# Fitting a nanobody to the strands of a bacterial cupin

A leucine stood out among the glutamates, threonines and lysine of the site on this target, a bacterial cupin type-2 domain-containing protein. It offered a hydrophobic foothold on a largely polar surface built mostly of strands.

Target sequence: MLTKVNVVNEVNALGQLFVYKKIARLNEHVLSVVQVENRTLDFHVHDLSDELFYVIEGSFELETKEGLTKVNQGEFIIVPRNTPHRPVVGKLTKFLMIELEGTLNKENSGDLYED

Starting nanobody (VHH) sequence: QVQLVESGGGSVQAGGSLRLSCAASGNISDDILFGWFRQAPGKEREGVAALAVFSGRPYYADSVKGRFTVSLDNAKNTVYLQMNSLKPEDTALYYCAAVDNYGGYGLFSADLYDYWGQGTQVTVSA

Predicted structure:
């Protein structure tokens, strides 16, 4: 049986900031939603997984050591593995995240993914 | 469409200070990234500072870090470059630059920026 997911509804149903909710799996990749406000994450790197940030609502900047990218609503950016980066978030931003299952890094991301 | 006009250049002795101004006109949105570049005679143009309007965050080349400060006055649509502890090697034509859809790598690459001012000369004597 096929089940569709509305990512806007899933992220809007979150009761907390900074809590990642897994909403689907595509092969070895996990799709999660999260909402973030007024936070600059520490620089971090994922050595095994690329990481996709899709902006459902809001805008943020993704900082690397050499560049800065503003990502607006309806846009995404893929950070290749082994690329030090940090998201810069001011006002409330709602994300869809895609990465390989098991890409947990409490020192760099801060939050535990739900299973 | 963004237009940029620099001012504030001049001559100063080593160790001195200057403040450059870049008056921006047109639509200044949260998608704008400002850059300061310089070009000395016989050298390639190099980026020295950048400022993202959205976050207000400044970025600096290693050669000027700790000596230069970039800032924006949103009310005046004016970007400033405060240059302290100036050295003879800071002598150059300084350009203000902007782009309204910034992304990726190359924050100090001139090719990233679409809009440029005419330049203002800074001369630092030994």
């Amino acid at each position: 049986m096929l089940t569709k997911v509305n990512v806007v509804n899933e992220v809007n149903a979150l009761g907390q900031l900074f809590v990642y909710k897994k909403i689907a799996r595509l092969n070895e990749h996990v799709l999660s939603v999260v909402q973030v406000e007024n936070r600059t994450l520490d620089f971090h790197v994922h050595d095994l997984s690329d990481e996709l940030f899709y902006v459902i609502e809001g805008s943020f900047e993704l900082e690397t050591k050499e560049g800065l990218t503003k990502v607006n609503q309806g846009e995404f950016i893929i950070v290749p593995r082994n690329t030090p980066h940090r998201p810069v978030v001011g006002k409330l931003t709602k994300f869809l995240m895609i990465e390989l299952e098991g890409t947990l890094n409490k020192e760099n991301s801060g939050d535990l993914y739900e299973d | 469409q963004v237009q940029l006009v620099e001012s504030g250049g001049g001559s100063v002795q080593a160790g001195g200070s200057l403040r450059l101004s870049c008056a921006a006109s047109g639509n200044i949105s949260d998608d704008i990234l400002f850059g300061w570049f310089r070009q000395a005679p016989g050298k390639e143009r190099e980026g020295v500072a950048a400022l993202a309007v959205f976050s207000g965050r400044p970025y600096y080349a290693d050669s000027v870090k700790g000596r230069f400060t970039v800032s924006l006055d949103n009310a005046k649509n004016t970007v400033y470059l405060q240059m302290n502890s100036l050295k003879p090697e800071d002598t150059a034509l300084y350009y203000c630059a902007a782009v309204d859809n910034y992304g990726g790598y190359g924050l100090f690459s001139a090719d990233l920026y679409d809009y440029w001012g005419q330049g203002t000369q800074v001369t630092v004597s030994a």

Numbering runs sequentially along each chain, not by an antibody scheme. That leucine, target L68, initially lay against binder Y59, Y102 and L107, while binder F54 covered target S59, F60, E61 and K70.

Structures and outcomes alike were computed, not measured, with binding predicted from how a model scored the interface. Each candidate carried replacements in the binder's CDR loops and was compared with its parent, the best design up to then.

## 1. G104R and Y105R

G104R and Y105R, both in CDR3, were predicted to impair binding severely. G104 had hydrogen-bonded through its backbone to target L68 and T69, while Y105 only grazed target E66 and G67. The candidate had no reliable pose. Two long cations may have disturbed the backbone pairing, though neither could be blamed alone.

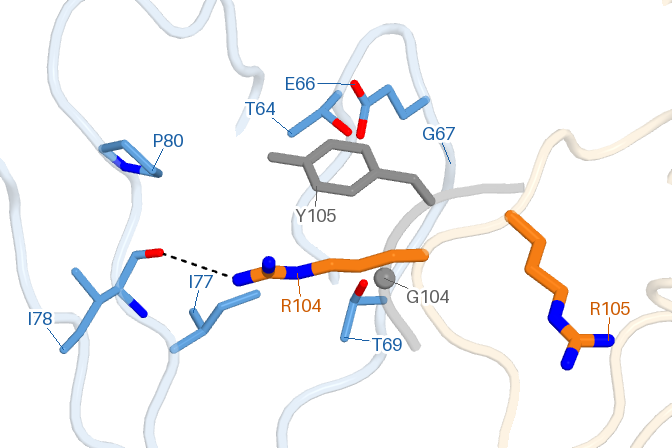
G104R and Y105R near target T64, E66, G67 and T69, with old side chains gray, new ones orange and target residues blue. Dashes in these pictures mark polar contacts in a single prediction; the discussion ignores those that don't recur across predictions.

## 2. G104R and L112E

Combining G104R with L112E, also in CDR3, was inferior by the score. R104 made no lasting contact, forfeiting glycine's bonds to target L68 and T69. Position 112 stayed clear of the target with either residue, so arginine was the likelier cause, although it was not isolated.

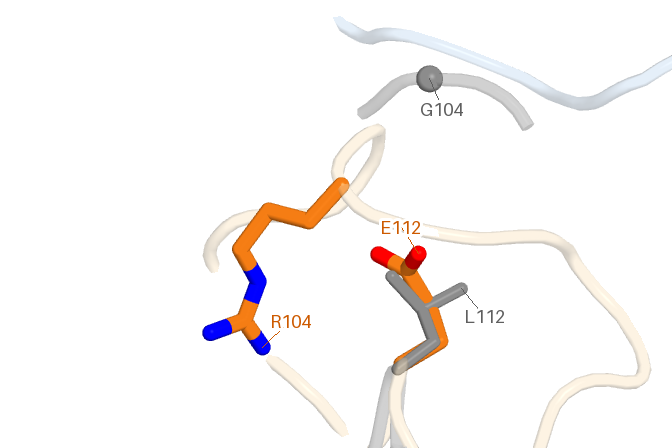
G104R and L112E, with the parent overlaid on the candidate's pose and no target residue near enough to draw.

## 3. G104I

G104I alone was computed to be unfavorable. Glycine's backbone bonds to target L68 and T69 gave way to an uncertain pose. Branched isoleucine restricts the backbone, which this parent's loop may have accommodated poorly.

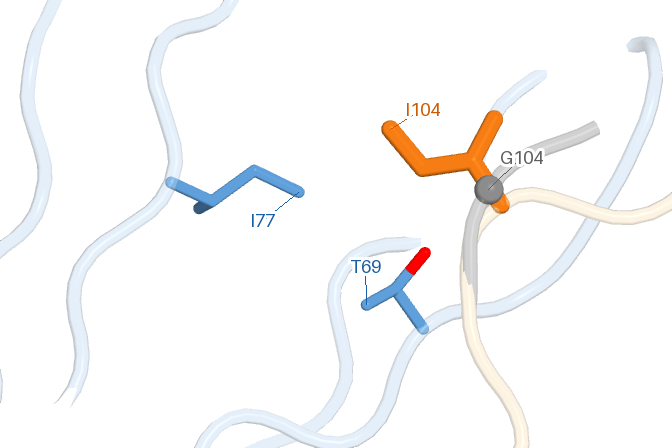
G104I beside target T69 and I77.

## 4. D31E

In CDR1, D31E was predicted to impair binding. Aspartate had formed a salt bridge with target K70 and a hydrogen bond to target N72; glutamate yielded no dependable pose. Since charge was unchanged, the extra methylene probably misplaced the polar tip.

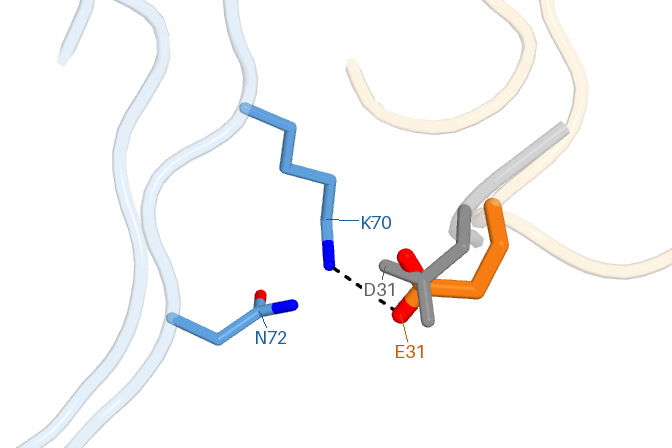
D31E with target K70 and N72.

## 5. Y105Q

Y105Q, in CDR3, was superior by the score. Where tyrosine had only brushed target E66 and G67, glutamine hydrogen-bonded to target T64. A flexible amide, able to donate and accept, seemed to suit this polar edge better than a ring. This candidate became the parent.

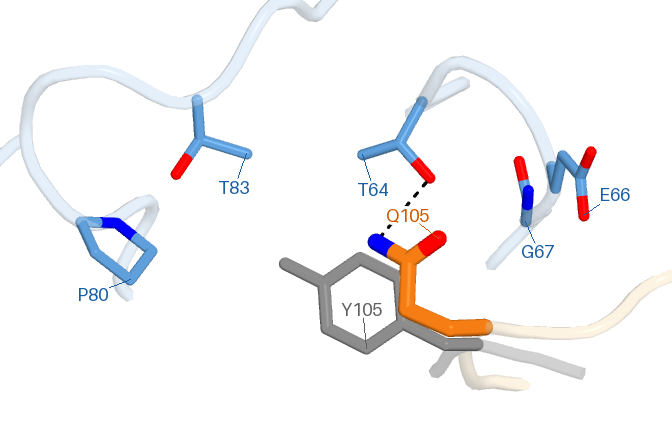
Y105Q near target T64, E66 and G67.

## 6. D31N and G103S

D31N in CDR1 and G103S in CDR3 were together predicted to improve binding, and both were carried forward. Asparagine, similar in length to aspartate, hydrogen-bonded to target K70 and N72, while binder D30 took over the salt bridge to that lysine. S103, like glycine, scarcely met target L68 and T69.

Binder F54 traded target S59 for V88, and binder L107 gained packing against target L68 but lost a backbone bond to target E66. Neither replacement could take sole credit.

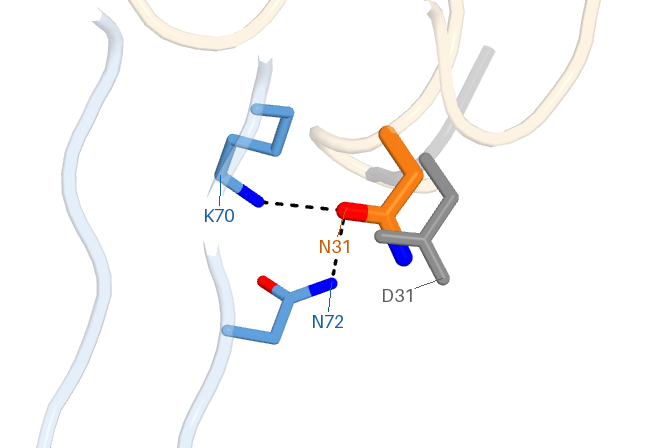
D31N with target K70 and N72.

## 7. S103E

S103E, in CDR3, was computed to be strongly unfavorable. Glutamate skimmed target L68 and T69 as serine had, and binder F54 lost contact with target V88. Such modest changes did not explain so large a drop; added length or charge near an acidic surface may have mattered.

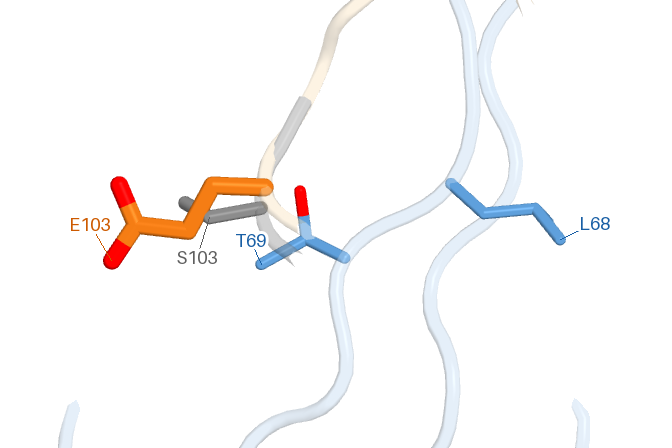
S103E beside target L68 and T69.

## 8. S55D

The CDR2 replacement S55D was far inferior by the score. Serine had hydrogen-bonded to target E61, and the candidate found no convincing pose. Aspartate is larger, cannot ordinarily donate that bond and would be expected to repel the glutamate.

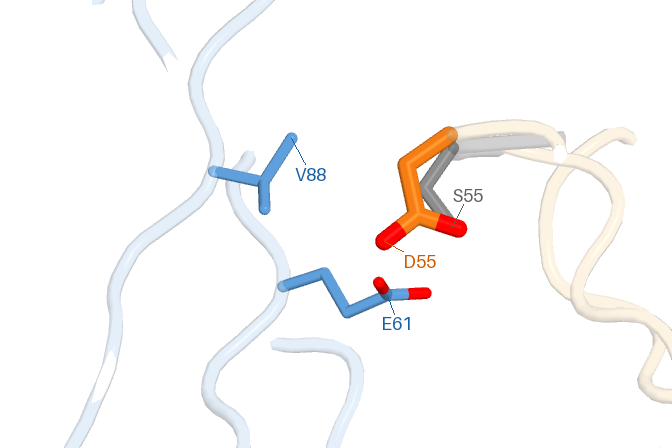
S55D overlaid on the parent's pose, with target E61 and V88.

## 9. F54W

Predicted binding was greatly impaired by F54W in CDR2. Phenylalanine had nestled against target F60, E61, K70 and V88, whereas tryptophan left the pose unresolved. The larger indole probably exceeded the room available.

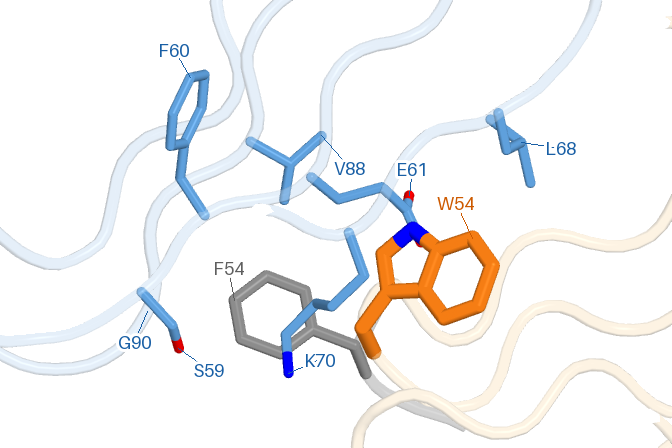
F54W overlaid on the parent's pose, among target F60, E61, K70 and V88.

## 10. L107A

L107A, in CDR3, was computed to be highly unfavorable. Leucine had rested against target L68, and with alanine no trustworthy pose emerged. A methyl group was presumably too short to preserve that hydrophobic contact or support the loop.

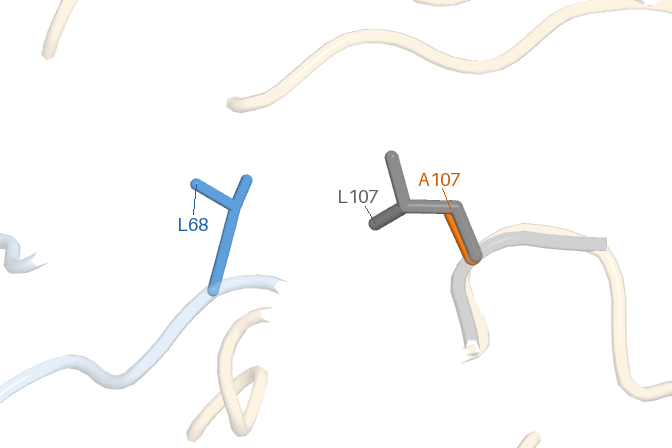
L107A overlaid on the parent's pose, opposite target L68.

## 11. S103W

By the score, S103W in CDR3 was markedly inferior. Serine had lain lightly against target L68 and T69; tryptophan gave no settled pose. Together with S103E, this suggested that a position with little contact could still require a small residue.

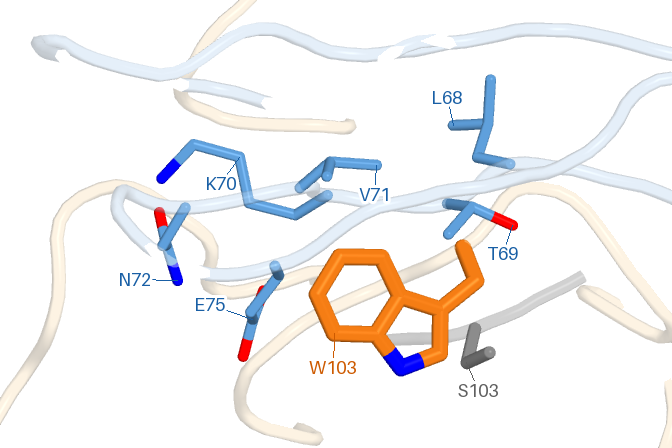
S103W overlaid on the parent's pose, near target L68, T69, K70 and N72.

## 12. S55N

S55N, in CDR2, was predicted to impair binding sharply. No reliable pose replaced the one in which serine bonded to target E61. Asparagine is neutral and can donate hydrogen bonds, so charge alone seemed insufficient to explain S55D. The hydroxyl's size and placement probably mattered.

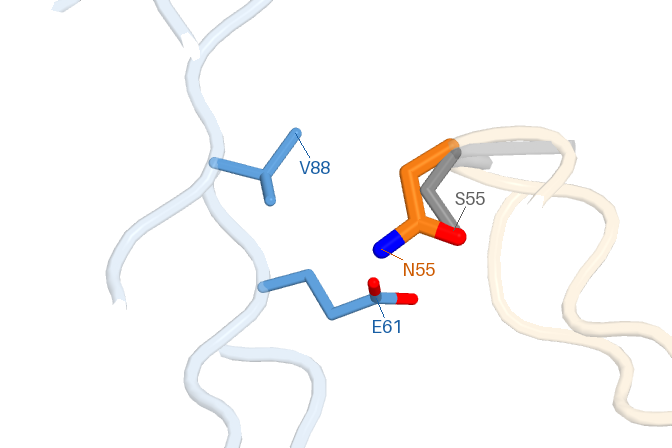
S55N overlaid on the parent's pose, with target E61 and V88.

## 13. R57K and Y59K

The CDR2 pair R57K and Y59K was computed to be very unfavorable. In the parent, R57 lay against target R86 despite their like charges, while Y59 hydrogen-bonded to target E63 and packed against target E63 and L68. The candidate's pose was uncertain. Losing tyrosine's ring and hydroxyl was a plausible cause, but the replacements were not separated.

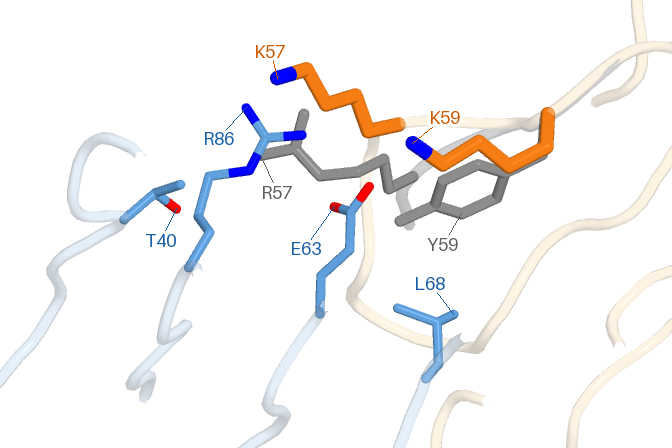
R57K and Y59K overlaid on the parent's pose, near target E63, L68 and R86.

## 14. G104I

G104I, now in a parent carrying N31, S103 and Q105, was predicted to improve binding and was kept. Isoleucine retained the backbone bond to target L68 but not the one to target T69. Binder S103 now hydrogen-bonded to and packed against that threonine, and binder L107 regained its backbone bond to target E66.

The same replacement had been unfavorable in candidate 3. Here serine may have compensated at target T69, as glycine's missing side chain could not, while isoleucine steadied the loop. A replacement's value depended on its background.

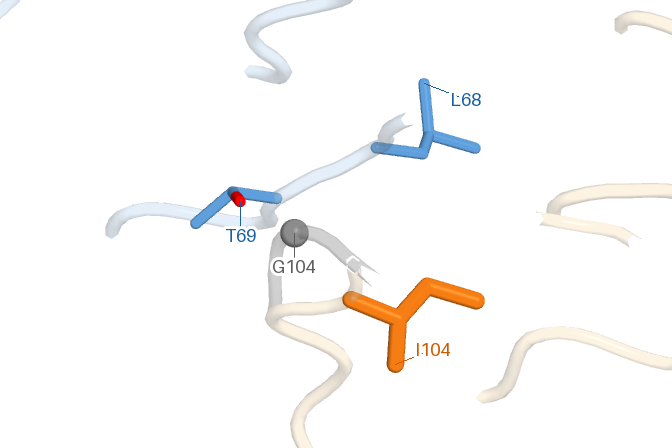
G104I beside target L68 and T69.

## 15. Q105E

Q105E, in CDR3, was inferior by the score. Glutamine's hydrogen bond to target T64 gave way to glancing contact with target T64, E66 and G67, and binder D30 lost a backbone bond to target K70. Glutamate lacks the amide's donor and may have been repelled by target E66.

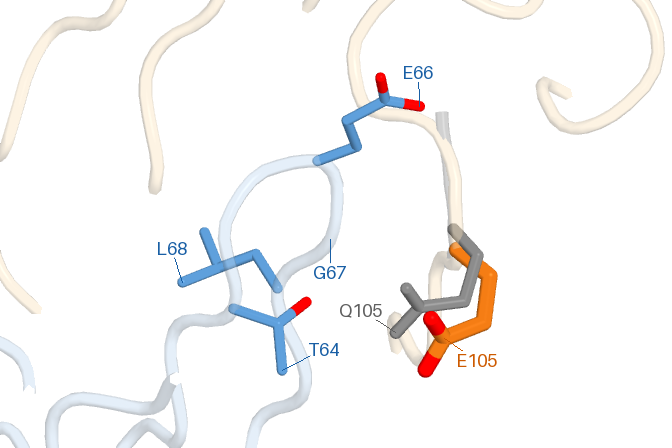
Q105E near target T64, E66 and G67.

## 16. A52S and G106P

A52S in CDR2 and G106P in CDR3 were jointly computed to be favorable, giving a new parent. Alanine had hardly reached target E61 and L68, whereas serine hydrogen-bonded to the glutamate. Proline, which has no backbone NH, lost glycine's backbone bond to target E66 and only grazed it. Binder N101 gained a hydrogen bond to target N72. The added hydroxyl, a stiffer loop or both may have helped.

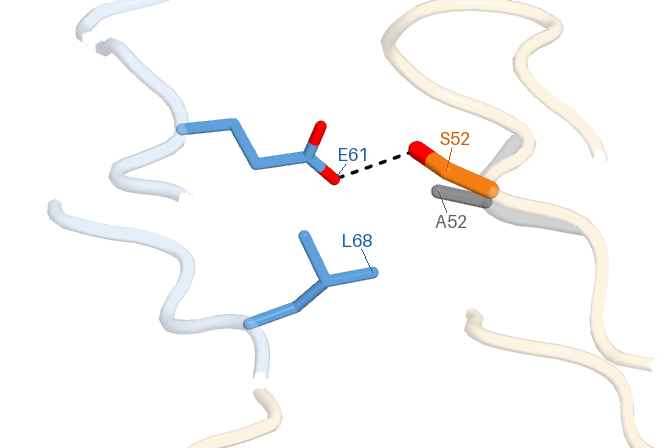
A52S with target E61 and L68.

## 17. S52R and F54D

S52R with F54D, both in CDR2, was predicted to impair binding heavily. Serine had bonded to target E61, and phenylalanine had covered target F60, E61, K70 and V88. No credible pose remained. Arginine may have been too bulky, and aspartate swapped a packing ring for a charge beside target E61; either could have been responsible.

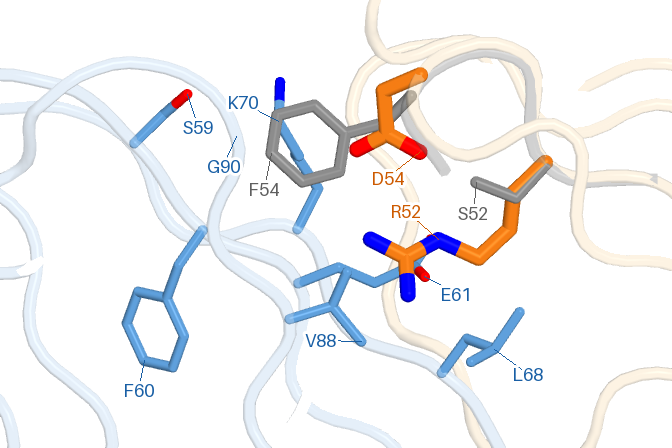
S52R and F54D overlaid on the parent's pose, near target F60, E61, K70 and V88.

## 18. I104G and Q105P

I104G with Q105P, in CDR3, was far inferior by the score. I104 had paired with the backbone of target L68, and Q105 had bonded to target T64; the candidate had no dependable pose. Earlier parents had tolerated glycine, so suspicion fell on proline, which removed the amide and adjoined binder P106. The pair left that unproven.

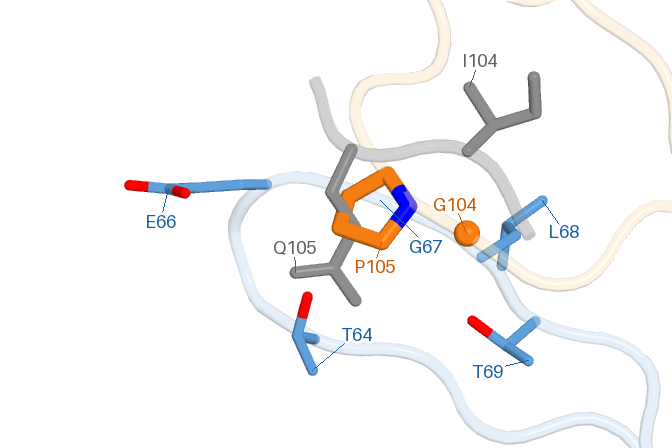
I104G and Q105P overlaid on the parent's pose, near target T64, E66, L68 and T69.

## The resulting design

Candidate 16 was the best overall, carrying D31N, A52S, G103S, G104I, Y105Q and G106P. It was far superior to the starting nanobody by the score, and its interface was predicted with confidence.

Final sequence: QVQLVESGGGSVQAGGSLRLSCAASGNISDNILFGWFRQAPGKEREGVAALSVFSGRPYYADSVKGRFTVSLDNAKNTVYLQMNSLKPEDTALYYCAAVDNYSIQPLFSADLYDYWGQGTQVTVSA

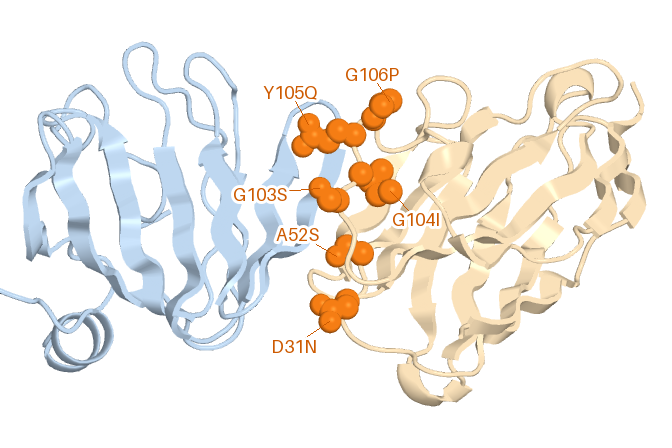
The final complex, with the target pale blue, the binder pale orange and side chains that differ from the start as orange spheres.

## What this target wants from a binder

The predictions favored a compact hydrophobic center: phenylalanine at binder 54 against target F60, E61, K70 and V88, with binder Y59, Y102 and L107 around target L68. CDR3 ran along the target's backbone, pairing binder Y102, I104 and L107 with target K70, L68 and E66, respectively. Isoleucine at 104 was favorable only in the later background, which included S103 and Q105.

Around that center, the predictions favored neutral, well-placed hydrogen-bonding groups. Hydroxyls at binder 52, 55 and 102 met target E61, while those at binder 59 and 103 met target E63 and T69. Amides at binder 31 and 101 reached target N72, and another at 105 reached target T64. Binder D30 supplied the salt bridge to target K70.

The replacements to avoid, by these predictions, were a larger ring at binder 54, a shortened side chain at 107, residues larger than serine at 55 or 103, and glutamate at 31 or 105. Arginine at 52, 104 or 105, aspartate at 54, lysine at 57 and 59, and proline at 105 were also suspect, although they appeared only in unfavorable pairs.